# Designing a minibinder for a SnoaL-like domain-containing protein

Target sequence: MSTTADRLDVIDTCTRMGWYTDQRDWEALERVFTDEVRLDYTSLNGGEPAVVPAKGLVSAWAGLLGAFTATQHVFSNFLVDLDGDSAVCTAMFQATHRLPNEHGGPLWTLGGHYRFALVRTDDGWRIGDVVMTATWADGNQQLLTLASRSQES

Starting binder: SEEEREEMMRAFLRIVREFLEENGVEFSGNNPFYFLTQFAGYVVDVPSMEEAEERLREKLREYLERRRAQ

Structure prediction before any mutation:
């Protein structure tokens, strides 16, 4: 039997991942995760899933995503499956990235869905496994390259 | 500190790009996100920028050697 409070807390935790990223609150974002996090963004970037320290993940996202003048993650259609001190949460998402530039359009939008695996800790629910499945994208796909180049200077 | 983190991230992207391009691997498209995600953990909590760069270059070298051996 699931509880309403646990379901709401799981959804809140997943929502905070997008919220803190878009607010550039990297310190708060680190606390959304367990100390190590399994990441699978292979639908977007290829490669293989990896287990990484949350501090490293947040530093990487701060560097690349922080280079956009704005990002906006919208999550919806949450489904939560609770199992004691573990949870799985799926959601649809759209993430729009804005970077005005002299080479093309300023927006790139990625859409798809997430699967989050969470564990209950003494500090609340934390995300330990993230699978992002990108199903579509629109806009100026060169923005990731431009953002990474701007951080090099 | 936040200043040190920003410096490390700028150096991180530069080192990765330079190393990969030196080895014939294009650093464009989704590659920045892939390498940031996969390799940032090796430089977190390292006590100096010099030590962080050494460790990052070693891990990148190991990565390319694995790919070439296949």
């Amino acid at each position: 039997m699931s509880t309403t409070a646990d379901r709401l807390d799981v959804i809140d935790t997943c929502t905070r991942m997008g919220w803190y990223t878009d607010q550039r609150d990297w310190e708060a974002l680190e606390r959304v995760f367990t100390d190590e996090v399994r990441l699978d963004y292979t639908s977007l970037n290829g490669g293989e899933p990896a287990v990484v320290p949350a501090k490293g993940l947040v530093s990487a996202w701060a560097g690349l995503l922080g280079a956009f003048t704005a990002t906006q993650h919208v999550f919806s259609n949450f489904l939560v499956d609770l199992d004691g001190d573990s949870a799985v949460c799926t959601a649809m998402f759209q993430a729009t990235h804005r970077l005005p530039n002299e080479h093309g359009g300023p927006l790139w939008t990625l859409g798809g869905h997430y699967r989050f695996a969470l564990v209950r800790t003494d500090d609340g629910w934390r995300i330990g496994d993230v699978v992002m499945t990108a199903t579509w994208a629109d806009g100026n796909q060169q923005l990731l390259t431009l953002a990474s180049r701007s951080q090099e200077s | 500190s936040e200043e040190e983190r920003e410096e490390m991230m700028r150096a991180f992207l530069r080192i990765v790009r330079e190393f990969l391009e030196e080895n014939g691997v294009e650093f464009s498209g989704n590659n920045p996100f892939y390498f940031l995600t996969q390799f940032a953990g090796y430089v977190v909590d390292v006590p100096s920028m010099e030590e962080a760069e050494e460790r990052l270059r070693e891990k990148l070298r190991e990565y390319l050697e694995r790919r070439r051996a296949q």

All structures and binding effects described here are computed predictions; none are measured.

## The binder's first two helices and their loops

Trial 1. What happens when R10→E, A40→K and D45→G are combined?

Result: The predicted effect is negative. Each mutation alters charge, but neither binder has a reliable placement on the target, so contacts offer no explanation.

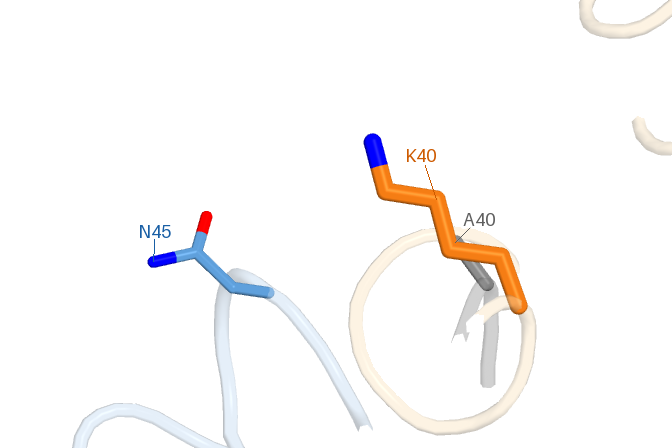
A40→K near target N45, with the old binder overlaid on the new pose, the old side chain gray, the new one orange and target residues blue. Only one of the repeated predictions is pictured each time, with dashes for its possible hydrogen bonds; a bond that most other predictions lack is treated as absent in the text.

Trial 2. How do R5→Q and E21→R, both in helix 1, fare?

Result: Their predicted effect is negative. One removes a charge and the other reverses one, and the binder's position stays uncertain.

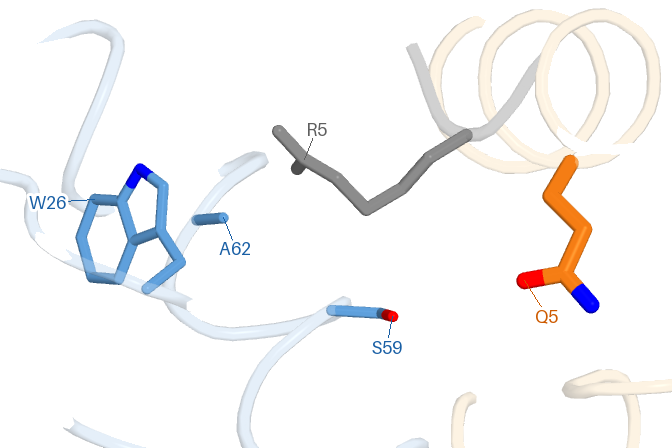
R5→Q with target W26, S59 and A62.

Trial 3. What does R5→K do alone?

Result: Although lysine keeps the charge, the predicted effect is negative. There is still no dependable pose to interpret.

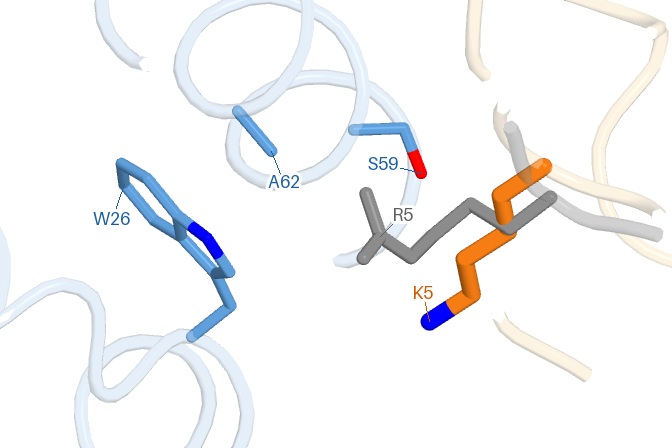
R5→K with target W26, S59 and A62.

Trial 4. What follows from R10→Y in helix 1 and G29→Q in the next loop?

Result: The predicted effect is negative, and the binding mode remains unresolved. The starting binder stays the parent sequence.

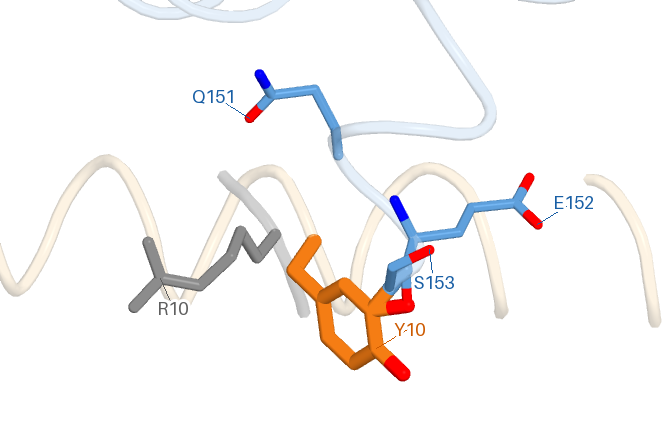
R10→Y with target Q151, E152 and S153.

Trial 5. What about L13→F in helix 1, T37→Q in helix 2 and V44→L in the loop after it?

Result: The predicted effect is strongly positive, and this becomes the parent sequence. A well-defined pose appears. F13 lies against target G63, L64 and Q151, while L44 meets target K55 and G56. Q37 reaches target L39, Y41 and L57 and hydrogen-bonds to W61. The larger side chains plausibly fill space better, but none can be credited separately.

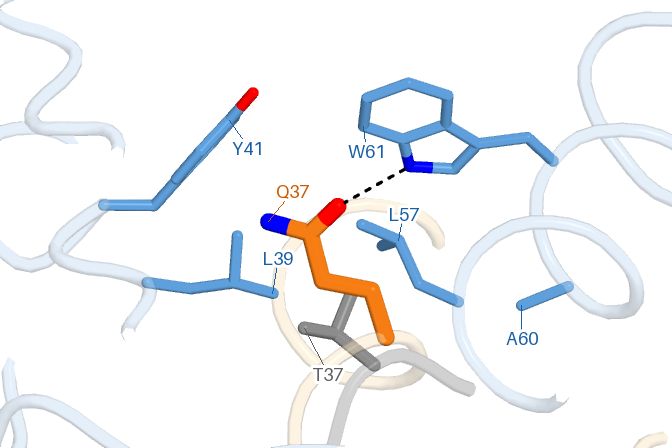
T37→Q with target L39, Y41, L57, A60 and W61.

Trial 6. How does the binder respond to R5→Y with N31→I?

Result: The predicted effect is strongly negative, and the pose becomes uncertain. In the parent sequence, R5 forms a salt bridge with target E30 and a hydrogen bond to S59, while N31, in helix 2, touches target L144. Tyrosine cannot keep that salt bridge, though either mutation could be responsible.

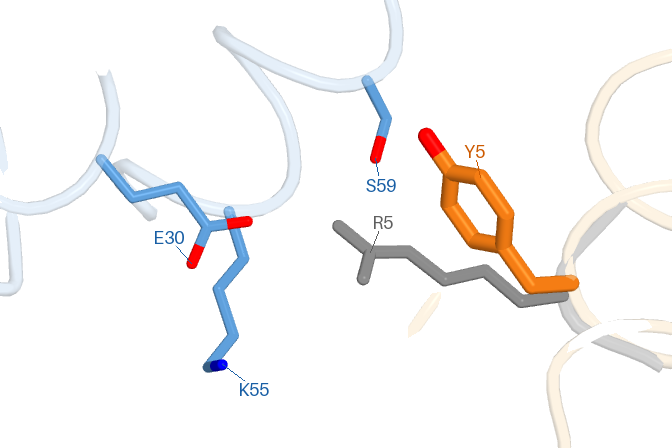
R5→Y with target E30, K55 and S59, the variant overlaid on the earlier pose.

Trial 7. What do R10→M and A40→I do together?

Result: A large negative effect is predicted, again with no reliable pose. R10 originally contacts target S153, and A40, in helix 2, sits against target G56 and A60. Branched isoleucine may be too bulky there, but its effect is not isolated.

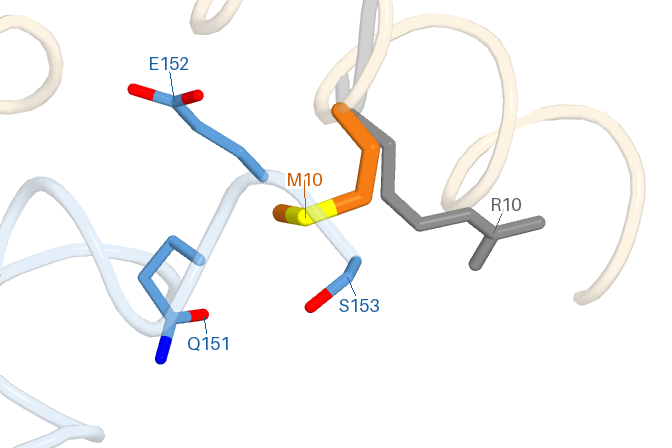
R10→M with target Q151, E152 and S153, the variant overlaid on the earlier pose.

## Around the target's C-terminal helix

Trial 8. What is the effect of P32→V in helix 2?

Result: The predicted effect is positive, and V32 joins the parent sequence. Proline only grazes target S148, whereas valine rests against it. Binder F13 gains target E152 and binder F27 gains T145 and R149, although binder L44 loses K55 and G56. Valine's shape, or its restored backbone NH, may let the binder settle closer to this helix.

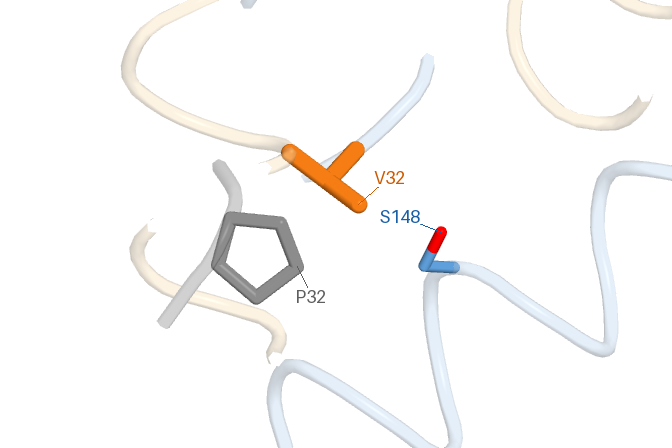
P32→V with target S148.

Trial 9. How do F13→Y and R66→H fare?

Result: Together they have a negative predicted effect. F13 contacts target G63, L64, S148, Q151 and E152. Tyrosine hydrogen-bonds to the L64 backbone and keeps S148 and Q151, but loses the other packing. Binder F33 also leaves target W61. Position 66, in helix 3, makes no lasting contact either way.

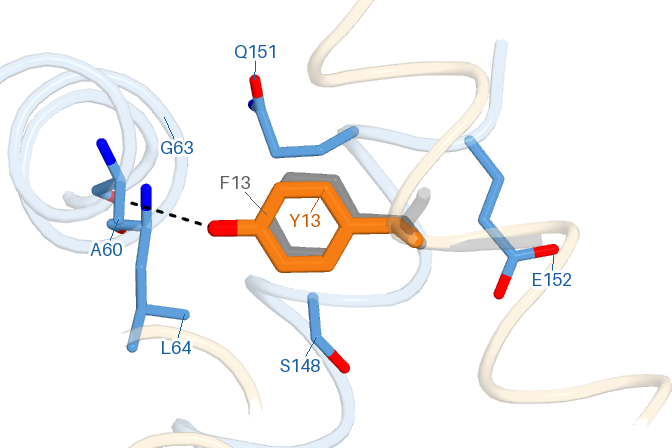
F13→Y with target A60, G63, L64, S148, Q151 and E152.

Trial 10. What happens with R5→L, R10→N and R14→W, all in helix 1?

Result: The predicted effect is strongly negative. Position 5 still only brushes target S59, N10 trades target E152 and S153 for Q151, and W14 contacts target E152 more fully than arginine does. Binder F27 loses target T145 and R149, while other contacts form. Removing three positive charges, two near acidic E152, may contribute.

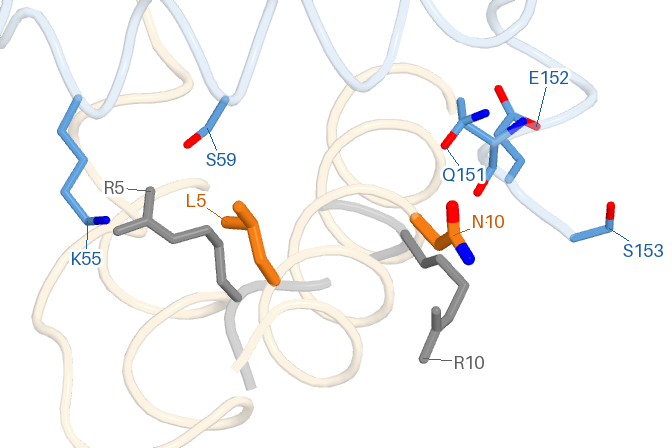
R10→N and R5→L with target K55, S59, Q151, E152 and S153.

Trial 11. What about F13→Y paired with A40→G?

Result: A strongly negative effect is predicted. Y13 behaves as in trial 9, G40 loses alanine's contact with target G56, and binder Q37 loses target L57. Glycine removes a methyl group and tends to loosen helices, which may explain the larger setback.

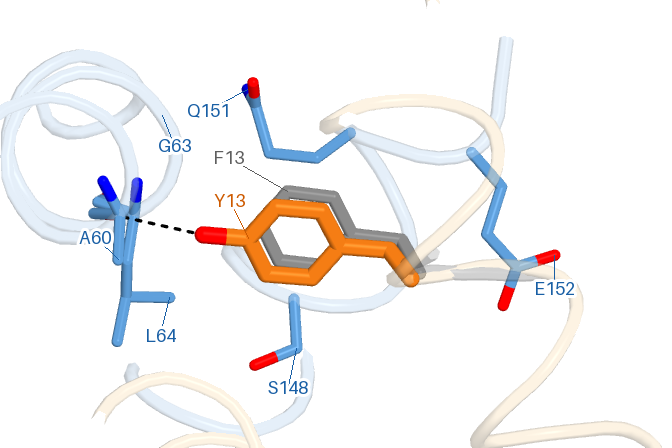
F13→Y with target A60, G63, L64, S148, Q151 and E152.

Trial 12. How does the combination of R14→Y, F27→Y and S28→L perform?

Result: Its predicted effect is strongly negative. Y14 makes fuller contact with target E152. In the loop, Y27 keeps target T145 and R149 and adds a hydrogen bond to S148, while L28, like serine, only skims T145. Binder R17 loses packing with target R149, and binder Q37 with L57, but the contacts do not clearly explain so large a drop.

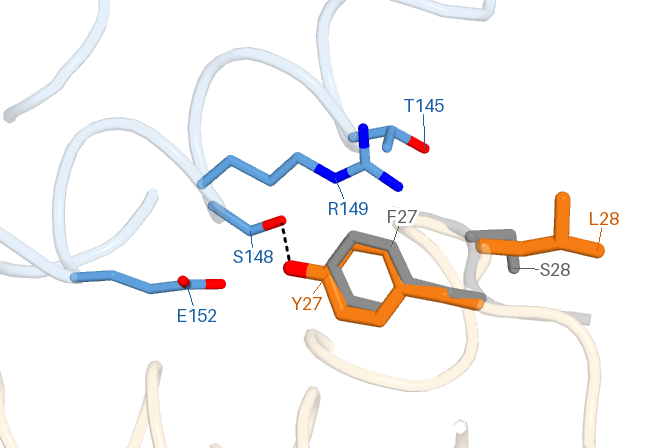
F27→Y and S28→L with target T145, S148, R149 and E152.

Trial 13. What does R17→L do alongside F27→Y?

Result: The predicted effect is negative. R17, in helix 1, lies against target R149 despite their like charges and forms a salt bridge with target E152. Leucine hardly reaches either. Y27 again hydrogen-bonds to target S148, which may not compensate for the lost ion pair.

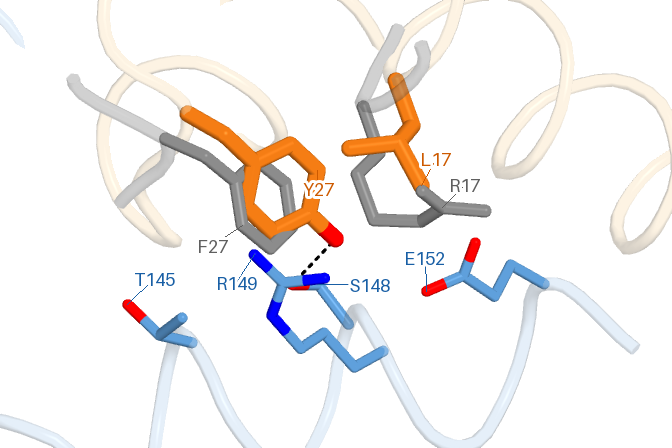
F27→Y and R17→L with target T145, S148, R149 and E152.

## Helix 2's polar neighbors and position 13

Trial 14. What comes of Y34→S in helix 2?

Result: This mutation has a negative predicted effect. Tyrosine covers N45 and G47 in a target loop, whereas serine reaches only N45. Binder R17 also loses packing with target R149, though binder Q70 gains a hydrogen bond to E48. A broad ring probably suits the exposed backbone at G47 better.

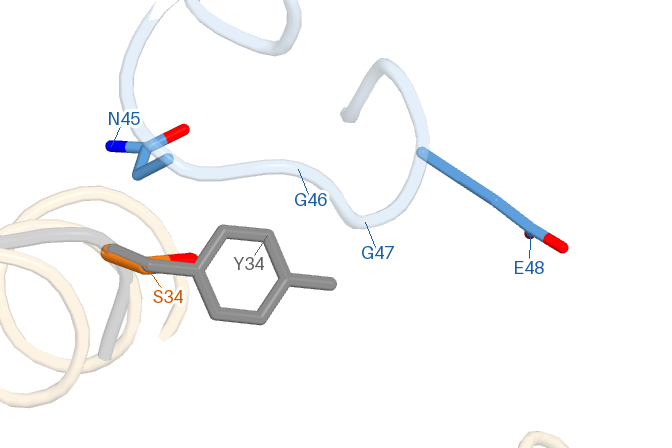
Y34→S with target N45, G46, G47 and E48.

Trial 15. How does F13→Y fare with Q38→R?

Result: The predicted effect is positive, and both mutations enter the parent sequence. Y13 now hydrogen-bonds to the backbone of target A60 and G63, while touching G63, Q151 and E152. In helix 2, position 38 exchanges a hydrogen bond to the target's E48 backbone for contact with A50. Binder V32 shifts from target S148 to L64, Q37 gains packing with target W61, and L44 gains target P53, while F27 loses target T145 and R149. Given trials 9 and 11, R38 is the likelier contributor, though it is never tested alone.

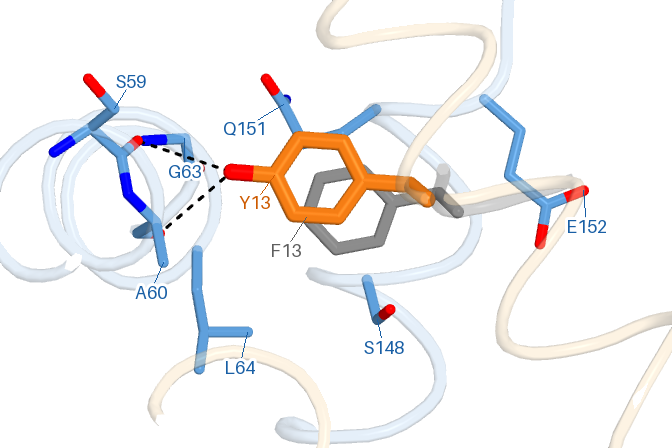
F13→Y with target S59, A60, G63, L64, S148, Q151 and E152.

Trial 16. What happens with Y13→F and Y34→F?

Result: A positive effect is predicted, and both are kept. F13 gives up the backbone hydrogen bonds but regains target L64 and S148. F34 retains target G47 and loses N45. Neither hydroxyl appears essential, although the benefit cannot be divided between the mutations.

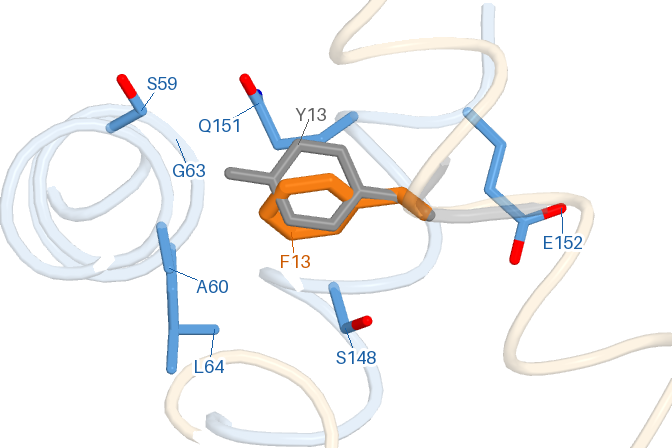
Y13→F with target S59, A60, G63, L64, S148, Q151 and E152.

## The whole interface

The best design comes from trial 16 and carries L13→F, P32→V, Y34→F, T37→Q, Q38→R and V44→L. It has a confidently modelled interface and is predicted to bind far better than the starting binder.

Final sequence: SEEEREEMMRAFFRIVREFLEENGVEFSGNNVFFFLQRFAGYVLDVPSMEEAEERLREKLREYLERRRAQ

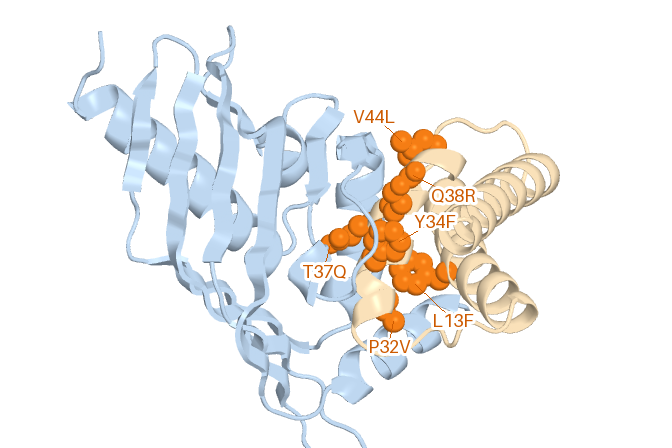
The final complex, with the target pale blue, the binder pale orange and side chains that differ from the start shown as orange spheres.

The predictions favor a hydrophobic center around target L64, supplied by binder F13, V32, F33 and L36. F33 also reaches target L44, L65, W108 and L144. Phenylalanine appears in the best design at 13, where tyrosine gives mixed results. Beside this center, glutamine at 37 combines packing with a hydrogen bond to target W61.

Toward the edges, the models favor an aromatic ring at 34 over target G47, arginine at 38 by target A50, alanine at 40 against target G56, and leucine at 44 along target P53, K55 and G56. Binder R17, E21 and R66 form salt bridges with target E152, R149 and E48, respectively, and the binder backbone at 27, 29 and 30 adds hydrogen bonds.

The single mutations argue against proline at 32 and serine at 34. With less certainty, because they come from combined mutations, the predictions also discourage glycine or isoleucine at 40, tyrosine at 27, and replacing the arginines of helix 1.